# Editing a nanobody against a Burkholderiales lysozyme inhibitor domain

The target was a C-type lysozyme inhibitor domain-containing protein from Burkholderiales.

Target sequence: MTHSRSALAACAVLALLGSASANAAPAPGHYDARLCVATSDAAPSCGPARVDWRSGQRVQVQISDVVYRLKLHSSQLDVVLMQGSMQLDEFSADYAWQGDTLQFADRDKGARYELQLGARKR

Starting nanobody, numbered sequentially along the chain: DVQLVESGGGLVQAGGSLGLSCAASGTIVKYYIAGWYRQAPGKQREMVATSSSTGKAFYADSAKGRFTISRDNAKNTVYLQMNSLKPEDTAVYYCNYLSIYFLPNFPTYWGQGTQVTVSS

The predicted pose of the binder on its target:
């Protein structure tokens, strides 16, 4: 009976760890968004984007006729840049969430990205 | 602005080879995507090859195994080596640069084109 303290300790530990809700991906769906990119040599450049957040942490970010295909893993994401059926570029990056903003960097190019999710559509 | 000048076109027999080059001048942004496109008479312009900002190459199915894109970033020049040429490769060949950091519309710069004619 006295070893029921393990349930108490587990509950306290889980409460103190802040239960992963801060790291949860957005619900699947379509979002209005804004994508910003900055380099060490220039001010941020931003534009409106349309986002299709799919199951399995697969994301399509469309700007004009170009699509960033993202795949989020536990600590890194993969990026494939597409124009129609042609692949134009690819890289991998560490990422972080700041509220509804997904932040990642292309270290080889010194570019930093912010995907600022807005309202979920539909 | 960026100005692009293609060169190296000409007349070649089927099965032959040509090397195209595209020299860029003016203000060039870091980490651009280079591409080669072609347009045959009466047809839509089609992508042939692209070189990513880190030099990875991607090809249209019609070009795979025969064409090679490469770049010399120190000279701001991109190349298209075309081997095993066919009459179907006859077209005006254009290079372009795509600037990937100027949202929301990725600025694209085009050359004036160079004619490639492959005789049977």
């Amino acid at each position: 009976m006295t070893h029921s303290r393990s349930a108490l300790a587990a509950c306290a530990v889980l409460a103190l760890l802040g239960s992963a809700s801060a790291n949860a991906a957005p619900a699947p769906g379509h979002y209005d968004a804004r994508l910003c990119v900055a380099t060490s040599d220039a001010a941020p450049s931003c534009g409106p984007a349309r986002v299709d957040w799919r199951s399995g942490q697969r994301v399509q970010v469309q700007i004009s006729d170009v699509v960033y295909r993202l795949k989020l893993h536990s600590s890194q994401l993969d990026v494939v840049l597409m124009q129609g059926s042609m692949q134009l570029d690819e890289f991998s990056a560490d990422y972080a969430w700041q509220g509804d903003t997904l932040q990642f960097a292309d270290r080889d190019k010194g570019a930093r990205y912010e995907l600022q999710l807005g309202a979920r559509k539909r | 602005d960026v100005q692009l000048v293609e060169s190296g076109g000409g007349l070649v027999q089927a099965g032959g080879s040509l090397g195209l080059s595209c020299a860029a001048s003016g203000t060039i942004v870091k980490y651009y995507i280079a591409g080669w496109y072609r347009q045959a008479p009466g047809k839509q312009r089609e992508m042939v090859a692209t070189s990513s900002s880190t030099g990875k190459a991607f090809y249209a199915d019609s070009a795979k195994g025969r064409f090679t894109i490469s770049r010399d970033n120190a000279k701001n020049t991109v190349y298209l080596q075309m081997n095993s040429l066919k009459p179907e490769d006859t077209a005006v060949y254009y290079c372009n640069y795509l600037s990937i950091y100027f949202l929301p519309n990725f600025p694209t710069y085009w050359g004036q084109g160079t004619q490639v004619t492959v005789s049977s």

The structures and binding effects described here, however plausible, were computed rather than measured.

## CDR1, CDR2 and the tip of CDR3

After Y31Q/S53Y/F58K, the binder was predicted to bind far more loosely than the starting design. Its Tyr31 had rested on target Lys109, which Ser53 only grazed, and its Phe58 had covered target Gln87 and Leu88. The mutant could not be placed reliably. Losing two aromatic contacts may have mattered, but no edit was isolated.

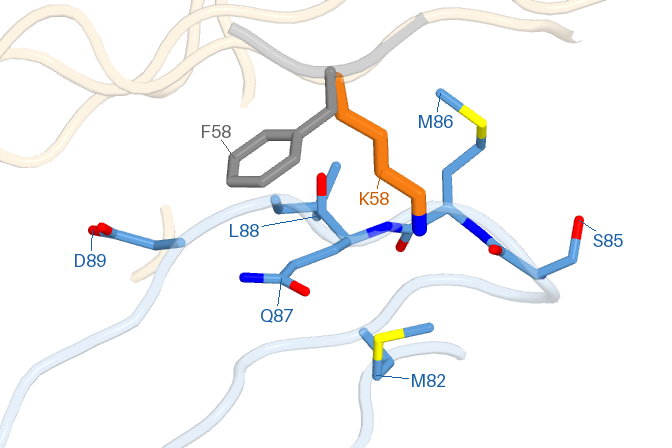
F58K laid onto the earlier pose near target Gln87 and Leu88, with the old side chain gray, the new one orange and target residues blue. Only one of the repeated predictions is pictured each time, with dashes for its possible hydrogen bonds; the text follows the consensus of the predictions, so the two can differ.

With F102R, predicted binding suffered. Binder Phe102 had only brushed target Ser45, whereas the arginine lay against target Ser64 and Val66 and formed a salt bridge with Asp65. The pose shifted, and despite some new contacts, binder Thr50 lost its hydrogen bond to the target's Gln87 backbone and binder Tyr101 left target Thr39 and Lys109. The rearrangement seemed to cost more than it returned.

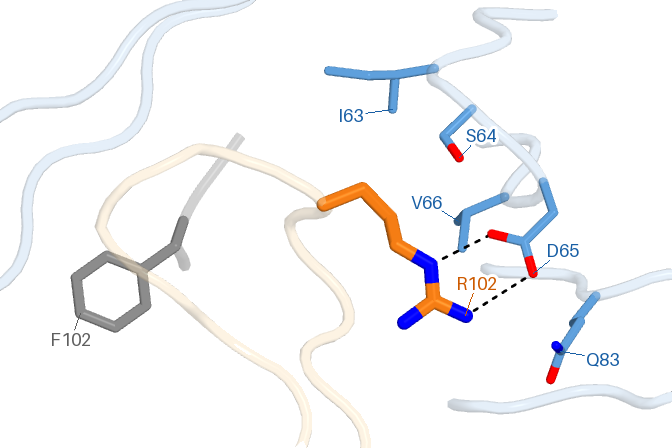
F102R near target Ser64, Asp65 and Val66, with the old binder laid onto the new pose.

Mutant S52H/F102Q/L103Y was computed to be far looser than the starting design, with no dependable pose. Binder Ser52 had touched target Asp89, and binder Leu103 had nestled among target Leu35, Cys36, Val37, Ser45, Cys46 and Ile63. Bulky rings may have crowded either site.

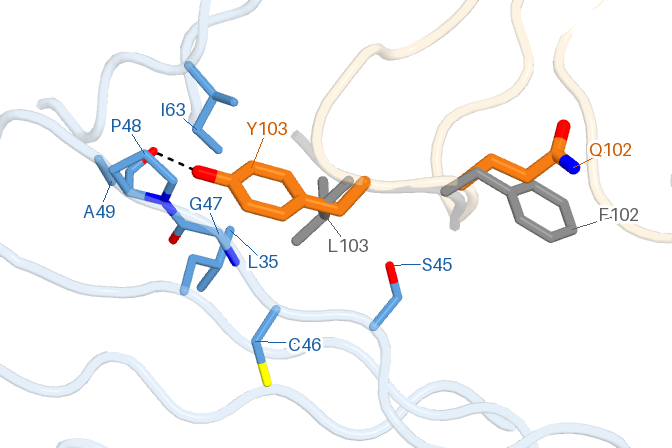
L103Y and F102Q near target Leu35, Ser45, Cys46 and Ile63.

After I33V/S99D/L103I, the modelled binder held the target far more tightly, and this became the best design so far. Its Ile103 kept most of leucine's contacts and the backbone hydrogen bond to target Ser45, while neighboring Pro104 gained contact with target Ile63 and a backbone hydrogen bond to Ser64. Binder Val33 still met target Leu88, and Asp99 had no lasting target contact. The β-branched isoleucine may have seated the loop better, though the credit belonged to the three edits together.

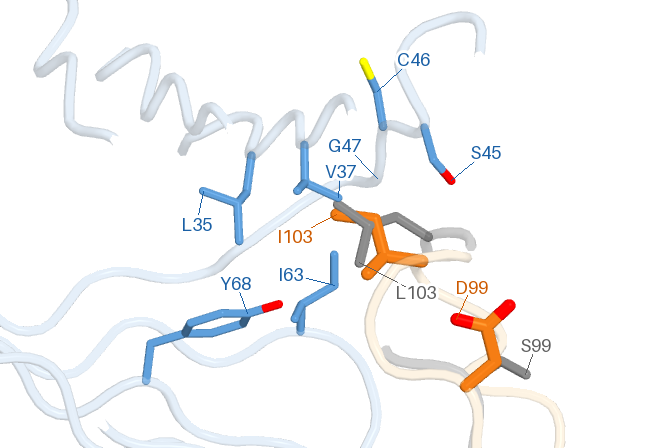
L103I and S99D, shown with target Leu35, Val37, Ser45 and Ile63.

## The flanks of CDR3 and the CDR2 strands

The F58T/L98Y/F102Y mutant was predicted to bind about as tightly as the best design so far and was not kept. Binder Tyr98 retained contact with target Leu88 and added a hydrogen bond to Gln83, but binder Thr58 lost target Gln87, and the salt bridge from binder Lys56 to target Glu90 disappeared. Binder position 102 remained peripheral. Gains and losses plausibly cancelled.

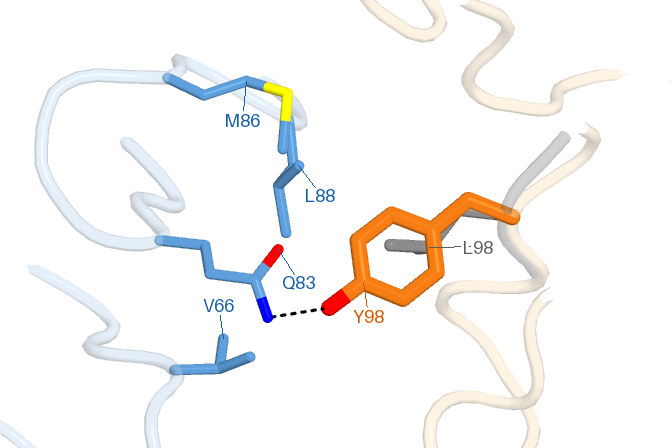
L98Y near target Gln83, Met86 and Leu88.

After P104Y, the binder was expected to bind much as before, so proline stayed. Binder Pro104 had touched target Gly47 and Ile63 and hydrogen-bonded through its backbone to Ser64. Tyrosine leaned on target Pro48 instead, apparently an even trade.

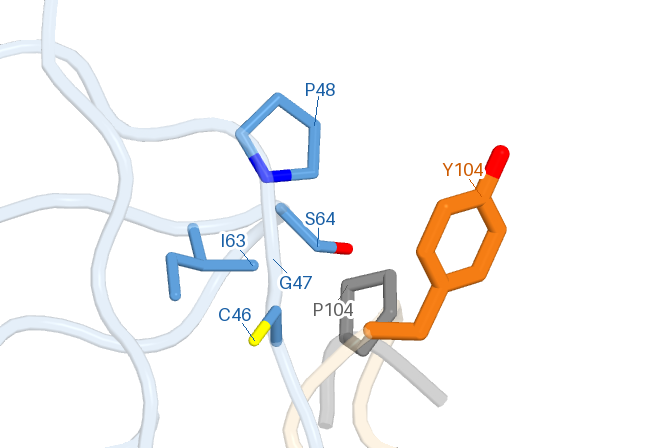
P104Y near target Gly47, Pro48, Ile63 and Ser64.

With T50M/I103N/F106W, computed binding suffered badly, and no trustworthy pose emerged. Binder Thr50 had contacted target Met86, and binder Phe106 had covered target Ile63, Val66 and Tyr68. Putting polar asparagine into the largely hydrophobic site of binder Ile103 was one possible cause, and the added bulk at the other two positions was another.

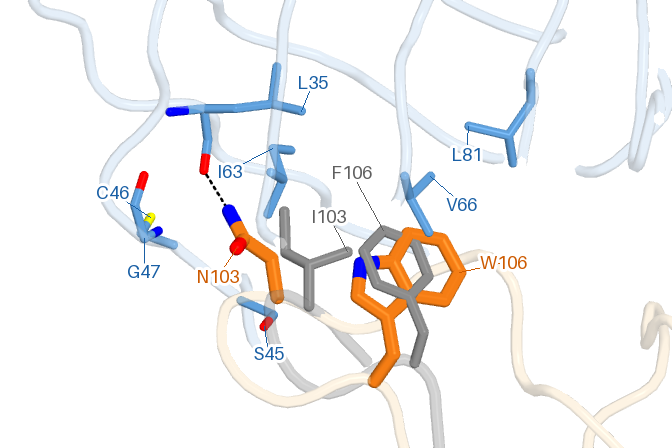
I103N and F106W near target Leu35, Cys46, Ile63 and Val66.

Mutant K56R/F58M/F106L was predicted to be looser than the best design so far. Its Arg56 preserved the salt bridge to target Glu90 but not the packing, and its Met58 still reached target Gln87. The smaller Leu106 lost target Tyr68, while binder Pro104 lost target Gly47 and the bond to Ser64. Thinner packing in both loops may have explained the decline.

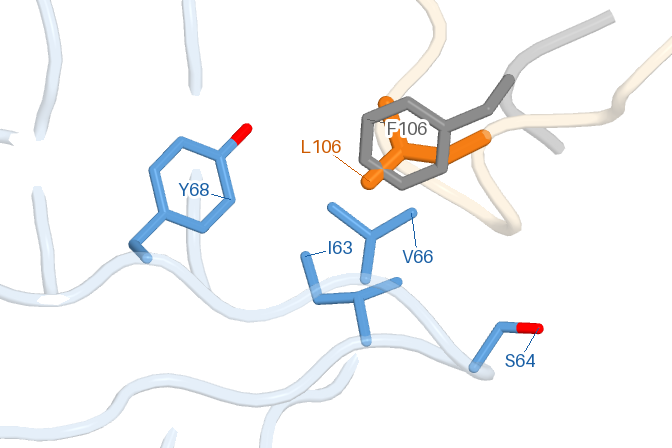
F106L near target Ile63, Val66 and Tyr68.

## The loops around target Lys109

After S53P, the binder was expected to hold on more tightly, and the edit was carried forward. Binder Ser53 had formed a backbone hydrogen bond with target Leu88 and another hydrogen bond to Asp89. Proline gave up both and lay against target Lys109, while binder Ser52 and Phe58 gained contact with target Asp89. The added packing, perhaps helped by a stiffer CDR2, appeared to outweigh the lost bonds.

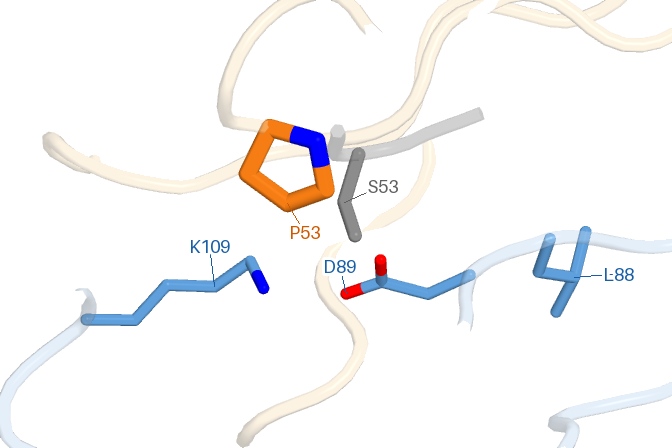
S53P near target Leu88, Asp89 and Lys109.

The Y101I mutant roughly matched the best design so far in predicted affinity and was set aside. Isoleucine kept the contacts with target Val37 and Thr39 but lost Lys109 and Ala111. Binder Tyr31 and Ile100 made new contacts with target Lys109, which may have compensated for the missing ring.

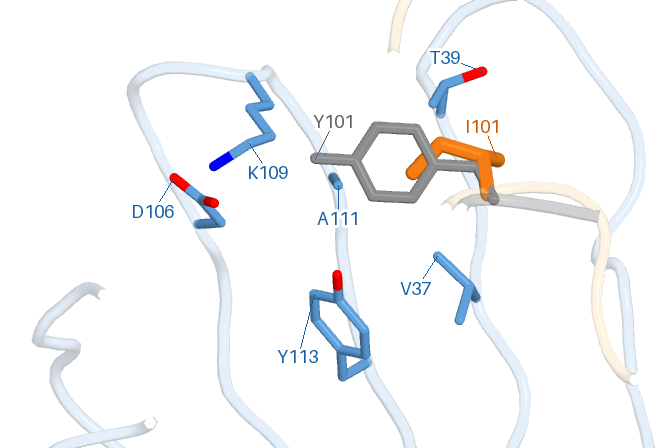
Y101I near target Val37, Thr39, Lys109 and Ala111.

After S52L/P53N/F106Y, the binder was predicted to bind more loosely. Its Leu52 reached target Leu88, and its Tyr106 hydrogen-bonded to target Tyr68. However, binder positions 53 and 54 both lost target Lys109, and Thr50 lost its bond to the target's Gln87 backbone. Disturbing CDR2 probably outweighed the additions.

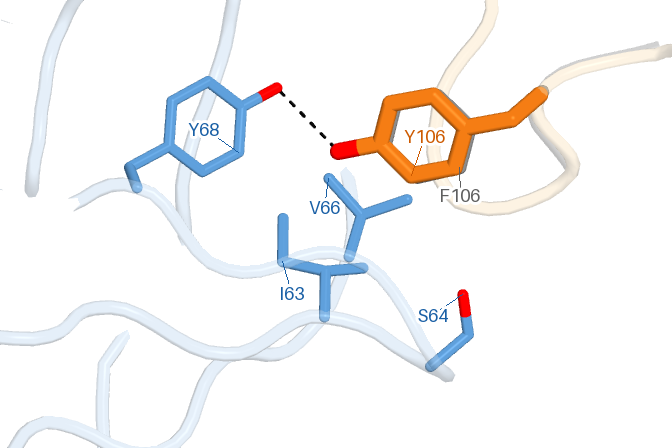
F106Y near target Ile63, Val66 and Tyr68.

With Y31R/Y32L/F102R, predicted binding improved, and all three edits were kept. Where binder Tyr31 had simply rested on target Lys109, arginine hydrogen-bonded to that residue's backbone, touched target Thr39 and formed a salt bridge with Asp41. Binder Leu32 made no steady contact, and Arg102, unfavorable alone earlier, now only skimmed target Ser45. The contacts pointed to Arg31 pairing with an acidic target loop, although no mutant isolated it.

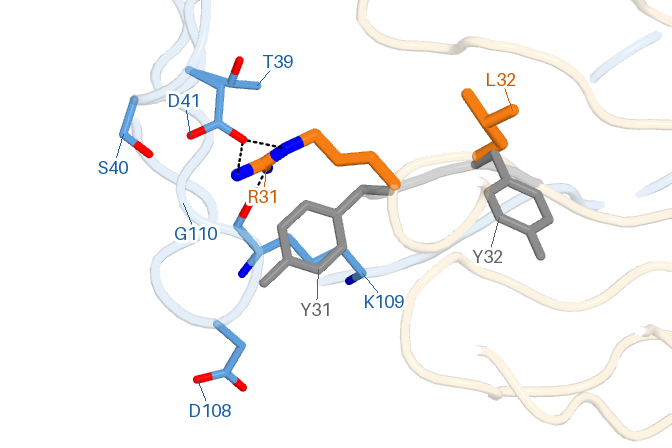
Y31R and Y32L near target Thr39, Asp41 and Lys109.

## CDR2 along the target strand from Met86 to Glu90

Mutant T50M/S52K/I100Y was computed to be far looser than the best design so far. Binder Tyr100 added packing and a hydrogen bond to target Asp89, but Met50 lacked the hydroxyl to bond with the target's Gln87 backbone, and Lys52 hardly engaged the target. Binder Met47, Thr54 and Lys56 also lost packing, suggesting that the longer side chains unseated CDR2.

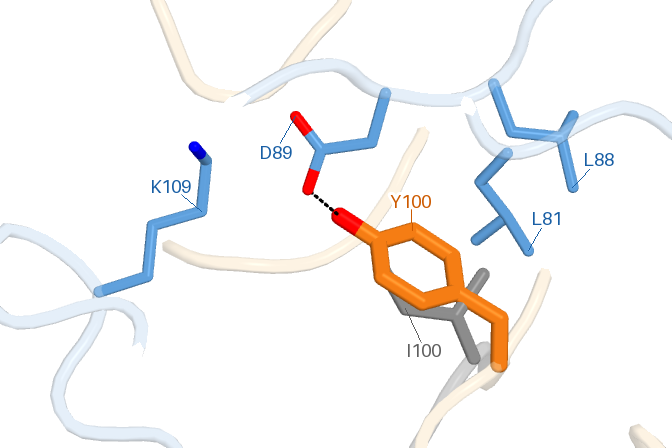
I100Y near target Leu81, Leu88 and Asp89.

After F58M/Y59F/I103T, the modelled binder held on far more loosely. Its Phe58 had spanned target Gln87 through Glu90, whereas methionine merely grazed Gln87, and binder position 59 lost a faint contact with target Met86. Binder Thr103 kept the backbone bond to target Ser45 but lost Leu35, Val37 and Ile63. Branching without enough hydrocarbon seemed inadequate there, though the missing Phe58 ring could also have been responsible.

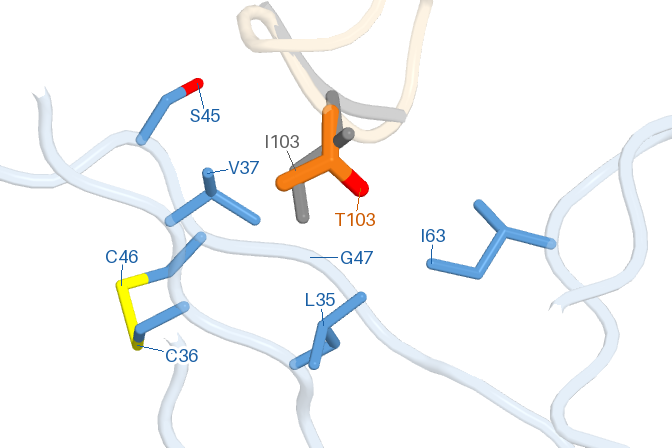
I103T near target Leu35, Val37, Ser45 and Ile63.

The S52R mutant was predicted to bind far less tightly than the best design so far. Serine had sat against target Asp89, yet arginine formed no salt bridge with it, instead touching target Leu88 and bonding to the Gln87 backbone. Binder Thr50 lost its own bond to that backbone, and both it and Met47 lost target Met86. This single edit suggested that the site had little room for a long side chain, even one of complementary charge.

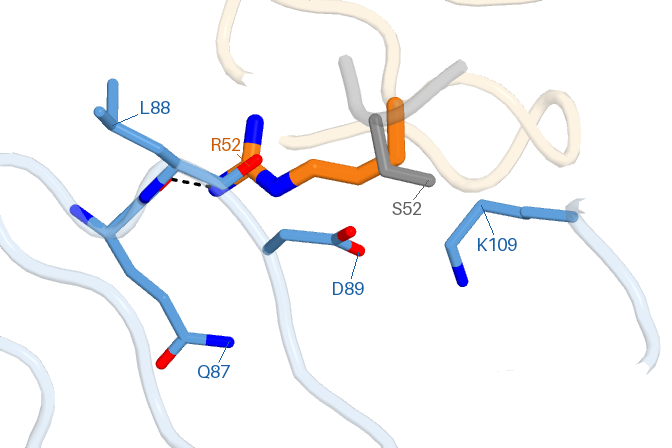
S52R near target Gln87, Leu88 and Asp89.

After S52D/F58D/Y59H, the binder was expected to bind more loosely. Its Asp52 put a negative charge beside target Asp89, and its Asp58 bonded to the target's Gln87 backbone but gave up the ring's contacts with Leu88, Asp89 and Glu90. Binder position 59 stayed marginal. Repulsion from this acidic stretch and lost packing were both plausible causes.

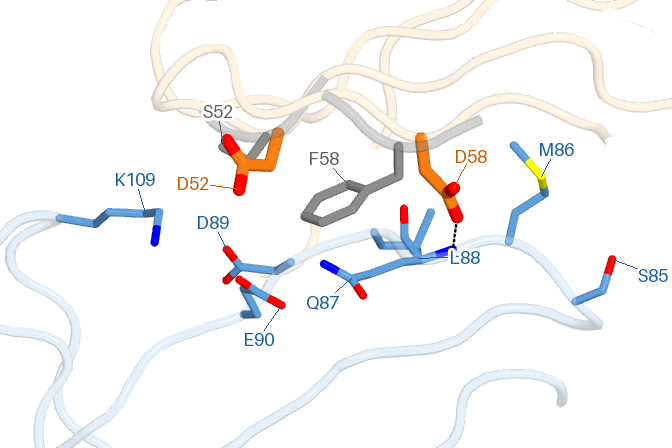
F58D and S52D near target Gln87, Leu88, Asp89 and Glu90.

## The whole interface

The best design overall carried Y31R/Y32L/I33V/S53P/S99D/F102R/L103I. It had a confidently modelled interface and was predicted to bind far more tightly than the start.

Final sequence: DVQLVESGGGLVQAGGSLGLSCAASGTIVKRLVAGWYRQAPGKQREMVATSSPTGKAFYADSAKGRFTISRDNAKNTVYLQMNSLKPEDTAVYYCNYLDIYRIPNFPTYWGQGTQVTVSS

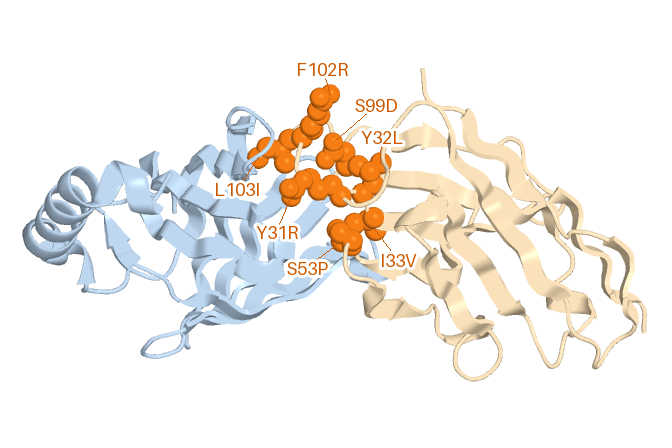
The final complex, with the target pale blue, the binder pale orange and side chains that differ from the start as orange spheres.

In CDR3, the predictions favored an aliphatic residue at binder position 103, isoleucine in the best design, against target Leu35, Val37 and Ile63, with binder Phe106 covering target Ile63, Val66 and Tyr68. Mutants with polar or aromatic residues at 103, or any replacement tried at 106, fared worse, although each carried other edits. Binder positions 101 and 104 each tolerated a substitution.

In CDR1 and CDR2, the predictions favored binder Arg31 beside target Asp41, binder Pro53 against target Lys109, and a close fit along the target strand from Met86 to Glu90. The binder made that fit with a hydrogen-bonding Thr50, a small neutral Ser52, a positive Lys56 and an aromatic Phe58, though one mutant lost that ring at no net cost. The predictions argued against bulk or charge at binder position 52, acidic residues facing target Asp89 and Glu90, and new polar contacts gained by unseating CDR2.